A lysine on a loop of the target, a NIPSNAP family protein from Actinomycetes, is the landmark of this site. Both chains of the starting antibody Fv meet around it.

Target sequence: MITCVVEYVIDPAKIEAFERFGRRWMELVDRHGGTHHGYFLPSEGASDKALALFSFPSLAAYEEYRTLFGKDPEFIEADRIRDESGCVLRYERTFMRPLLPDAP

Starting antibody: VH: QVQLQQSGAELARPGASVKLSCKASGYTSTSAWQSWVKQRTGQGLEWIGENYLSLGKTYHNEKFRGKATLTADKSSSTAYVQLSSLTSEDSAVYFCARWEVPLNKLYWGQGTLVTVSA VL: DVLMTQTPLSLPVSLGDQASISCRSSQSLQNADYDFGFEWYLQKPGQSPKLLIYKASNRYSGVPDRFSGSGSGTDFTLKISRVEAEDLGVYYCFQGYGPSSTFGGGTKLEIK

Structure prediction before any mutation:
């Protein structure tokens, strides 16, 4: 299991577009072999920082998933939300080993 | 090393269907794009479509919607294209290609000639 | 569909010449978040196409360094610094962006 942590710098004036972008990507990850853990939006502190976390069984599984980017119409449309609105100013991805609480 | 072996030449009548095969041998994986390309005599290359084997995704040129059906059998590492309702416009050489994602390598089959004549 | 326009249609050369082939797409092929395939192929008579350049500028394994690709967005160029007899044939550009991939119409590199 590997978890991708995406750190976003967003345009606060475009938060509604960023929310649409996040909802689409949560669906795409879940339907394509991953598990999305959610988007975390500004509340207190910085107004322009957001996080997203999602997991895949391995980096290899994530790389297979990425082969659809720029090809599949749903992925292209999801990116168009960001690109046309300008809601994301920059982002960084970090792959981490998850340490999660035990299941109930 | 992957090698692609395509099925033999086909001679068909208008209105018939043919199914062409492309068998991969050697080291193969399901992390691969399997593509088909058409070339009429003396003409350029036309992309028909492709599938990504491990995710079961298929993409195709709208020109070939209803004409070409792409399938694959993972257990035999064989890809297929079925051409339906054949016309003389379907007479061509059909190539298969396979992009192995982990290797970042592209392999081509030798081509299969399809001739449609009355 | 993304249209791929190659120029010239035919390129007569002498051996040792530099050759330059252009390909223009009807829409941008670049996105900051992912790599997608802009490729150059050579096809000799009776043979399968052979990959020369992928991702616009990367030489495929075994391709001589006299081949170079450049460009981004909508405009792409293949250059051959010194044409050899084995370089003759038809060159195709190719794009894999979006649900439908497209070849260019081809450029025949031939001896004057």
């Amino acid at each position: 299991m590997i978890t991708c942590v995406v750190e976003y710098v967003i345009d606060p004036a475009k938060i509604e577009a960023f929310e649409r972008f996040g909802r689409r990507w949560m669906e795409l990850v879940d339907r394509h072999g991953g598990t999305h853990h959610g988007y975390f939006l500004p509340s207190e502190g910085a107004s322009d920082k957001a996080l997203a976390l999602f997991s895949f069984p391995s980096l290899a599984a994530y790389e297979e998933y990425r082969t659809l980017f720029g090809k599949d119409p749903e992925f292209i449309e999801a990116d168009r939300i960001r690109d046309e609105s300008g809601c994301v100013l920059r982002y960084e991805r970090t792959f981490m080993r998850p340490l999660l609480p035990d299941a109930p | 090393q992957v090698q692609l072996q395509q099925s033999g030449a086909e001679l068909a009548r208008p209105g018939a269907s043919v199914k062409l095969s492309c068998k991969a041998s050697g080291y193969t994986s399901t992390s691969a794009w399997q593509s088909w390309v058409k070339q009429r005599t003396g003409q350029g290359l036309e992309w028909i479509g492709e599938n990504y084997l491990s995710l079961g995704k298929t993409y195709h040129n709208e020109k070939f919607r209803g004409k070409a059906t792409l399938t694959a059998d993972k257990s035999s590492s064989t890809a297929y294209v079925q051409l339906s309702s054949l016309t003389s416009e379907d007479s061509a050489v059909y190539f298969c290609a396979r992009w192995e994602v982990p290797l970042n390598k592209l392999y081509w089959g030798q081509g299969t000639l399809v001739t449609v004549s009355a | 569909d993304v249209l791929m326009t190659q120029t010239p249609l035919s390129l007569p050369v002498s051996l040792g010449d530099q050759a330059s082939i252009s390909c223009r797409s009807s829409q941008s092929l670049q996105n900051a978040d992912y790599d997608f395939g802009f490729e150059w192929y050579l096809q000799k008579p009776g043979q399968s196409p052979k990959l020369l350049i992928y991702k616009a500028s990367n030489r495929y394994s075994g391709v001589p360094d006299r081949f170079s690709g450049s460009g981004s967005g909508t405009d792409f160029t293949l250059k051959i610094s010194r044409v050899e007899a084995e370089d003759l044939g038809v060159y195709y550009c190719f794009q894999g962006y979006g649900p439908s991939s497209t070849f260019g119409g081809g450029t025949k590199l031939e001896i004057k």

Numbering runs sequentially along each chain. Antibody residues are marked heavy-chain or light-chain, and all others are the target's. Every structure and outcome here is a computed prediction, untested by experiment.

The lysine, Lys71, lies against heavy-chain Trp33 and forms a salt bridge with heavy-chain Glu50. Nearby, the helix residue Glu64 takes hydrogen bonds from CDR-H1 and CDR-H2. Each mutant is built on, and compared with, the best design so far, called the template.

## Mutant 1: light-chain Tyr34Gln

This CDR-L1 tyrosine rests against Phe69 and Gly70. Its replacement is computed to be neutral, and the template stays. Glutamine makes no lasting contact, which suggests that the ring's packing contributes little.

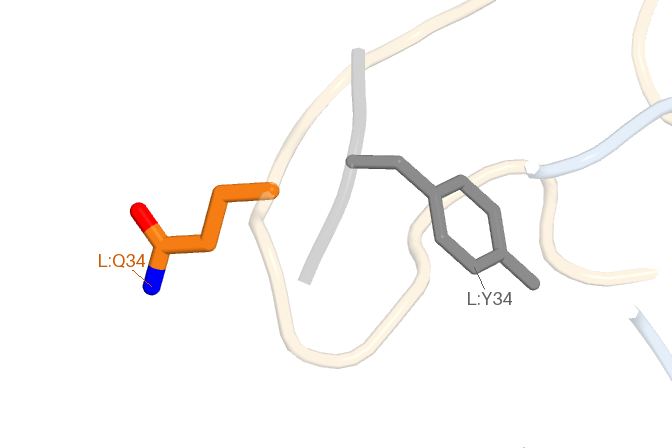
Light-chain Tyr34Gln, old side chain gray and new orange, with no target residue (blue elsewhere) close enough to draw. Dashes in these pictures mark polar contacts in a single prediction; the description keeps to bonds found in a majority of the models.

## Mutant 2: heavy-chain Ser54Thr/light-chain Asn31His

The CDR-H2 serine hydrogen-bonds to Glu64, while the CDR-L1 asparagine has no stable partner. The pair is computed to be favorable and enters the template.

Threonine keeps the bond and adds packing against Glu64, whereas histidine only grazes Asp83. Heavy-chain Tyr52 also gains a hydrogen bond to Glu64. A closer fit around this glutamate may be the reason, but neither mutation is tested alone.

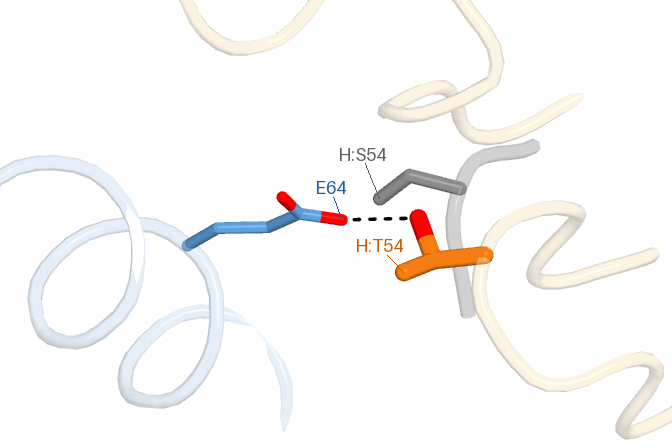
Heavy-chain Ser54Thr beside target Glu64.

## Mutant 3: heavy-chain Ser31Tyr/Leu55Asp

The serine, in CDR-H1, hydrogen-bonds to Glu64, and the leucine, in CDR-H2, leans on His32. Together the mutations are computed to be unfavorable and are dropped.

Tyrosine covers Ala60, Ala61 and Glu64 without making the hydrogen bond, and aspartate scarcely reaches His32. Heavy-chain Tyr52 loses its bond to Glu64 too. The added packing apparently cannot repay these losses.

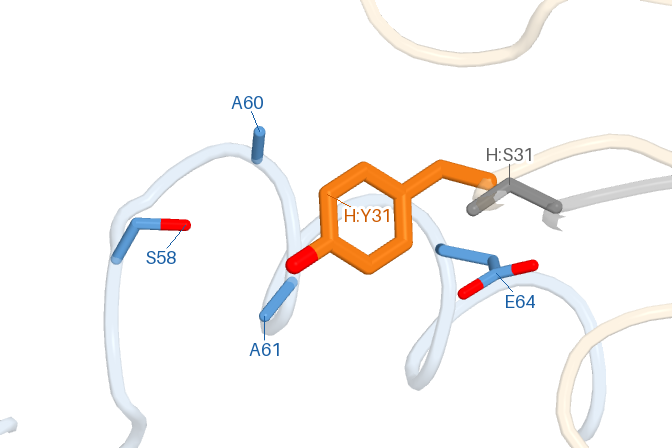
Heavy-chain Ser31Tyr with target Ser58, Ala60, Ala61 and Glu64.

## Mutant 4: heavy-chain Tyr59Gln/light-chain Gly98Asp

The CDR-H2 tyrosine lies along Lys71, Asp72 and Pro73 and hydrogen-bonds to Asp72. The CDR-L3 glycine bonds through its backbone to Gly70 and Lys71. This mutant is computed to be strongly unfavorable.

No reliable binding pose emerges. Removing the ring, crowding the glycine's position, or both could disrupt recognition of the target loop.

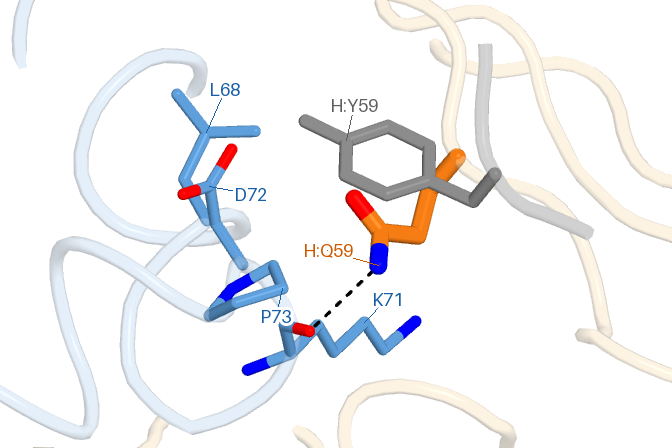
Heavy-chain Tyr59Gln with target Leu68, Lys71, Asp72 and Pro73.

## Mutant 5: heavy-chain Tyr59Lys/light-chain Ser100Gln

The same tyrosine now changes alongside a CDR-L3 serine that only brushes Lys71. The computed effect is strongly unfavorable.

The antibody cannot be placed with confidence. Lysine lacks the flat ring and might repel Lys71, though the other mutation may share the blame.

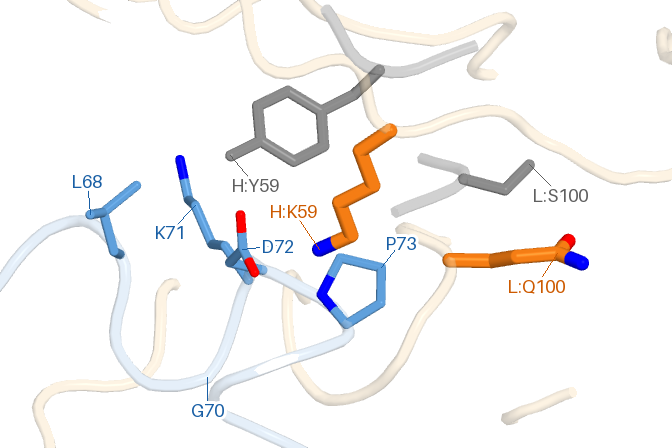
Heavy-chain Tyr59Lys/light-chain Ser100Gln with target Leu68 and Gly70 through Pro73.

## Mutant 6: heavy-chain Val101Ser

This CDR-H3 valine sits against Glu64. Serine is computed to be unfavorable, so valine stays.

The new residue makes only glancing contact with Thr67, which loses its hydrogen bond to heavy-chain Trp33 and its packing with heavy-chain Trp99. Nonpolar bulk here probably helps seat these tryptophans on the helix.

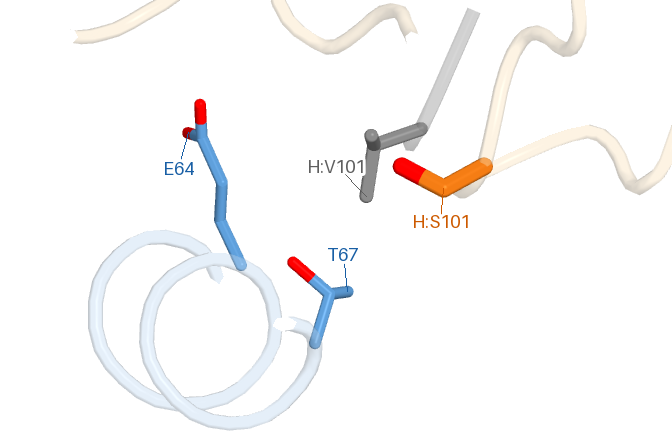
Heavy-chain Val101Ser near target Glu64 and Thr67.

## Mutant 7: heavy-chain Tyr59Asn

Here the tyrosine spanning Lys71, Asp72 and Pro73 is replaced alone. The mutation is computed to be unfavorable and is set aside.

Asparagine keeps only a faint contact with Lys71, and heavy-chain Thr54 loses its bond to Glu64. A short amide seems unable to supply the tyrosine's surface and reach.

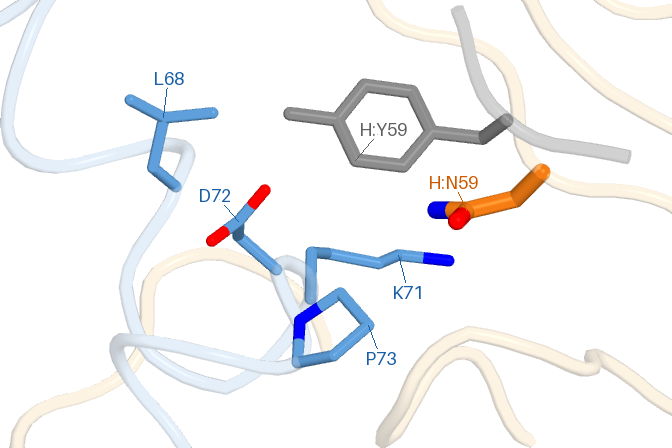
Heavy-chain Tyr59Asn with target Leu68, Lys71, Asp72 and Pro73.

## Mutant 8: light-chain Pro99Val

This CDR-L3 proline rests on Pro73. Valine is computed to be favorable and is carried forward.

It touches Lys71 and Pro73 only lightly, but the backbone of light-chain Gly96 gains a hydrogen bond to Lys71. Since proline restricts backbone geometry, the benefit may come from letting CDR-L3 adjust.

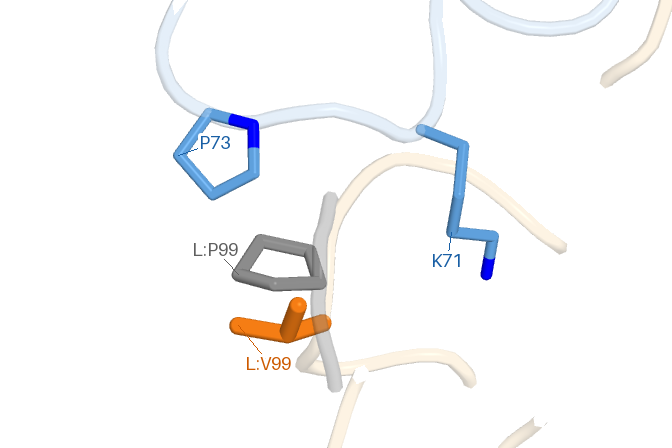
Light-chain Pro99Val near target Lys71 and Pro73.

## Mutant 9: heavy-chain Glu50Arg

The glutamate, in CDR-H2, is the salt-bridge partner of Lys71. Reversing its charge is computed to be strongly unfavorable.

Arginine still lies against the lysine, bringing positive charges together, and light-chain Gly96 and Gly98 lose their backbone bonds to it. Trading attraction for repulsion probably unsettles the whole pocket.

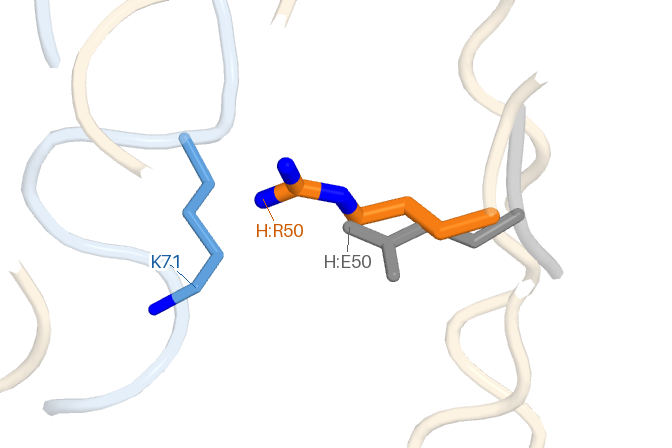
Heavy-chain Glu50Arg beside target Lys71.

## Mutant 10: heavy-chain Ser31Asp/light-chain Tyr34His

The serine hydrogen-bonds to Glu64, and the tyrosine contacts Gly70. This combination is computed to be strongly unfavorable.

There is no dependable pose to inspect. Because glutamine was tolerated in place of the tyrosine, repulsion between aspartate and Glu64 is the likelier cause, though histidine is not cleared.

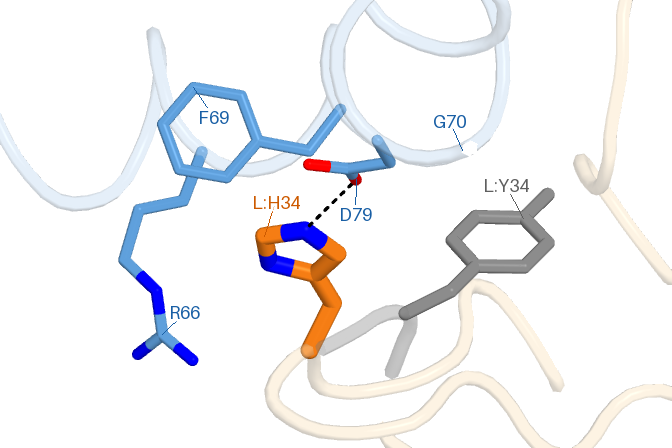
Light-chain Tyr34His with target Arg66, Phe69, Gly70 and Asp79.

## Mutant 11: heavy-chain Thr54Asn/heavy-chain Tyr59Val/light-chain Gly96Asp

The threonine bonds to Glu64, the tyrosine covers Lys71 through Pro73, and the glycine's backbone bonds to Lys71. Changing all three is computed to be strongly unfavorable.

The pose is too uncertain to assign contacts. The result fits the earlier tyrosine replacements, but any of these mutations could contribute.

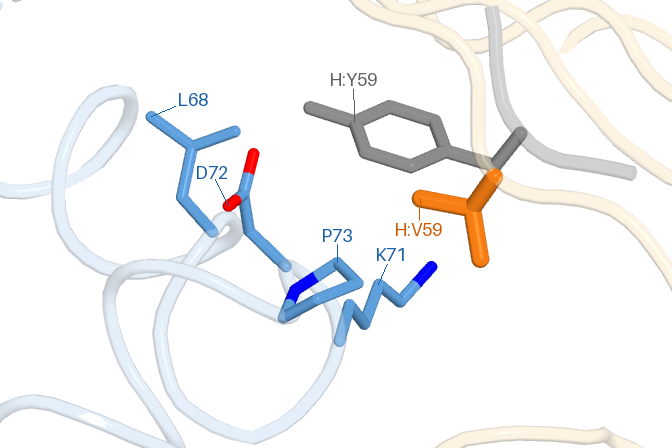
Heavy-chain Tyr59Val with target Leu68, Lys71, Asp72 and Pro73.

## Mutant 12: heavy-chain Leu55Tyr/light-chain His31Asn

The leucine touches His32, while the histidine, which reverts to the starting residue, has no persistent contact. With a strongly unfavorable computed effect, the pair leaves mutant 8 as the template.

Tyrosine reaches His32 and Leu68, and asparagine skims Asp79. Elsewhere, light-chain Asp33 loses a salt bridge to Arg82 and light-chain Gly96 its bond to Lys71. These indirect losses may outweigh the extra packing.

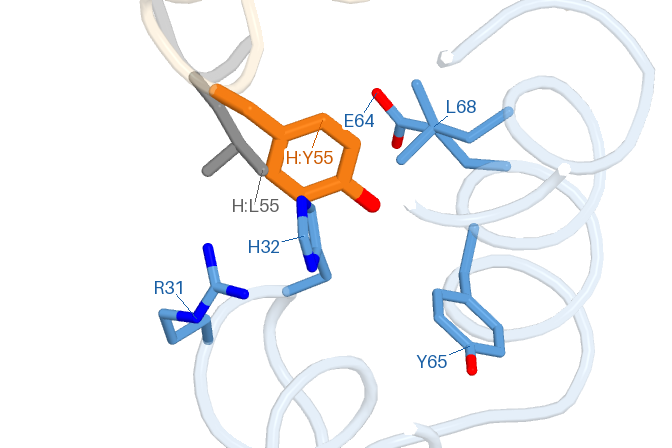
Heavy-chain Leu55Tyr with target Arg31, His32, Glu64, Tyr65 and Leu68.

## Mutant 13: heavy-chain Ser31His/heavy-chain Val101Phe/light-chain Ala32Arg

The serine bonds to Glu64, the valine packs against it, and the CDR-L1 alanine has no regular partner. The trio is computed to be favorable, giving a new template.

Histidine keeps the bond to Glu64 and adds packing, while phenylalanine spans Glu64 and Thr67. Arginine lies against Tyr91, although close to the like-charged Arg82. Fuller coverage of the helix is a plausible reason, but no single mutation can be credited.

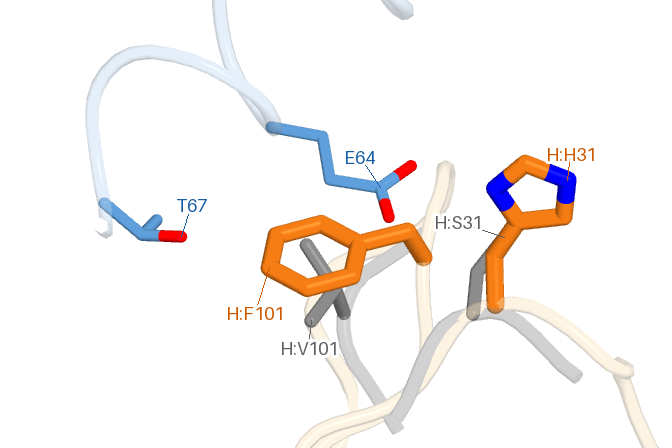
Heavy-chain Ser31His/Val101Phe beside target Glu64 and Thr67.

## Mutant 14: light-chain Gly98Lys

This glycine makes a backbone-to-backbone hydrogen bond with Gly70. Lysine in its place is computed to be strongly unfavorable.

The bond disappears, leaving marginal contact with Gly70 and Lys71, and heavy-chain Trp33 loses its bond to Thr67. The close approach of the backbones probably depends on glycine's small size or flexibility, which would also fit mutant 4.

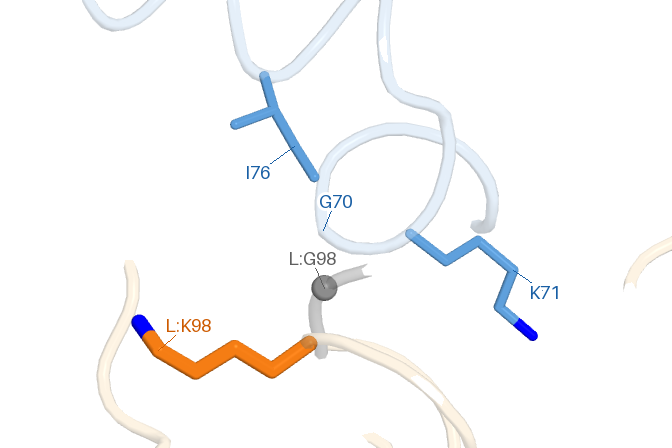
Light-chain Gly98Lys with target Gly70, Lys71 and Ile76.

## Mutant 15: heavy-chain Thr54Ser/light-chain Asp33Glu

The threonine bonds to Glu64. The CDR-L1 aspartate, though near Asp79, forms salt bridges with Arg82 and Arg93, a hydrogen bond with Tyr91 and a backbone bond with Arg66. The mutations are computed to be strongly unfavorable together.

Serine hardly contacts Glu64. Glutamate keeps the salt bridges but exchanges the hydrogen bonds for packing against Phe69 and Tyr91. Precise geometry seems to matter at one or both positions, even when charge is preserved.

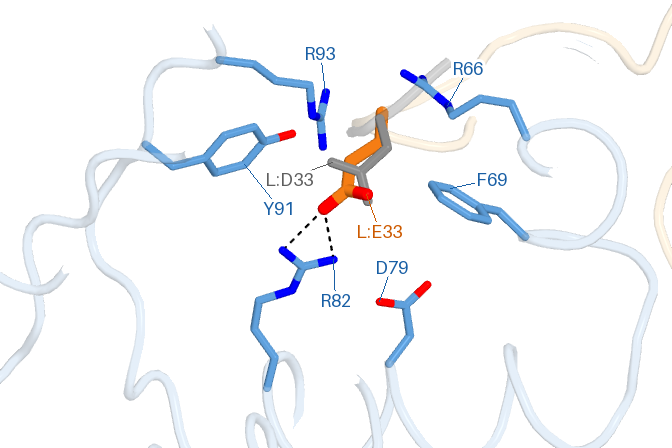
Light-chain Asp33Glu with target Arg66, Phe69, Asp79, Arg82, Tyr91 and Arg93.

## What the predictions favor

The best design is mutant 13, computed to be far more favorable than the start, with a confidently predicted interface. It carries heavy-chain Ser31His/Ser54Thr/Val101Phe and light-chain Asn31His/Ala32Arg/Pro99Val.

Final antibody: VH: QVQLQQSGAELARPGASVKLSCKASGYTSTHAWQSWVKQRTGQGLEWIGENYLTLGKTYHNEKFRGKATLTADKSSSTAYVQLSSLTSEDSAVYFCARWEFPLNKLYWGQGTLVTVSA VL: DVLMTQTPLSLPVSLGDQASISCRSSQSLQHRDYDFGFEWYLQKPGQSPKLLIYKASNRYSGVPDRFSGSGSGTDFTLKISRVEAEDLGVYYCFQGYGVSSTFGGGTKLEIK

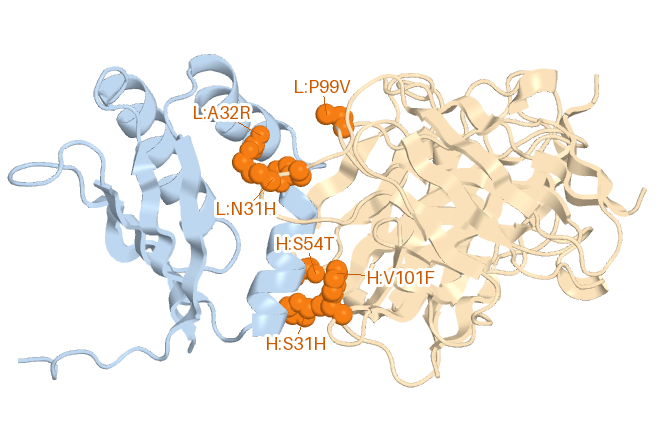
The final complex, target pale blue and antibody pale orange, with side chains that differ from the start as orange spheres.

At the Lys71 loop, single mutations give the clearest evidence. The predictions favor an acidic residue at heavy-chain 50, tyrosine at heavy-chain 59, glycine at light-chain 98, and valine over proline at light-chain 99.

Along the Glu64 helix, where heavy-chain Trp33 and Tyr52 provide aromatic packing, they favor nonpolar bulk at heavy-chain 101. Combined mutations point, less firmly, to hydrogen-bond donors that also pack: histidine at heavy-chain 31 and threonine at heavy-chain 54. With the same caution, they support keeping leucine at heavy-chain 55 against His32, and aspartate at light-chain 33 facing Arg82 and Arg93.

The predictions argue against positive charge beside Lys71, a side chain where CDR-L3 meets Gly70, and probably negative charge beside Glu64. They also discourage adding packing at the expense of established hydrogen bonds and salt bridges.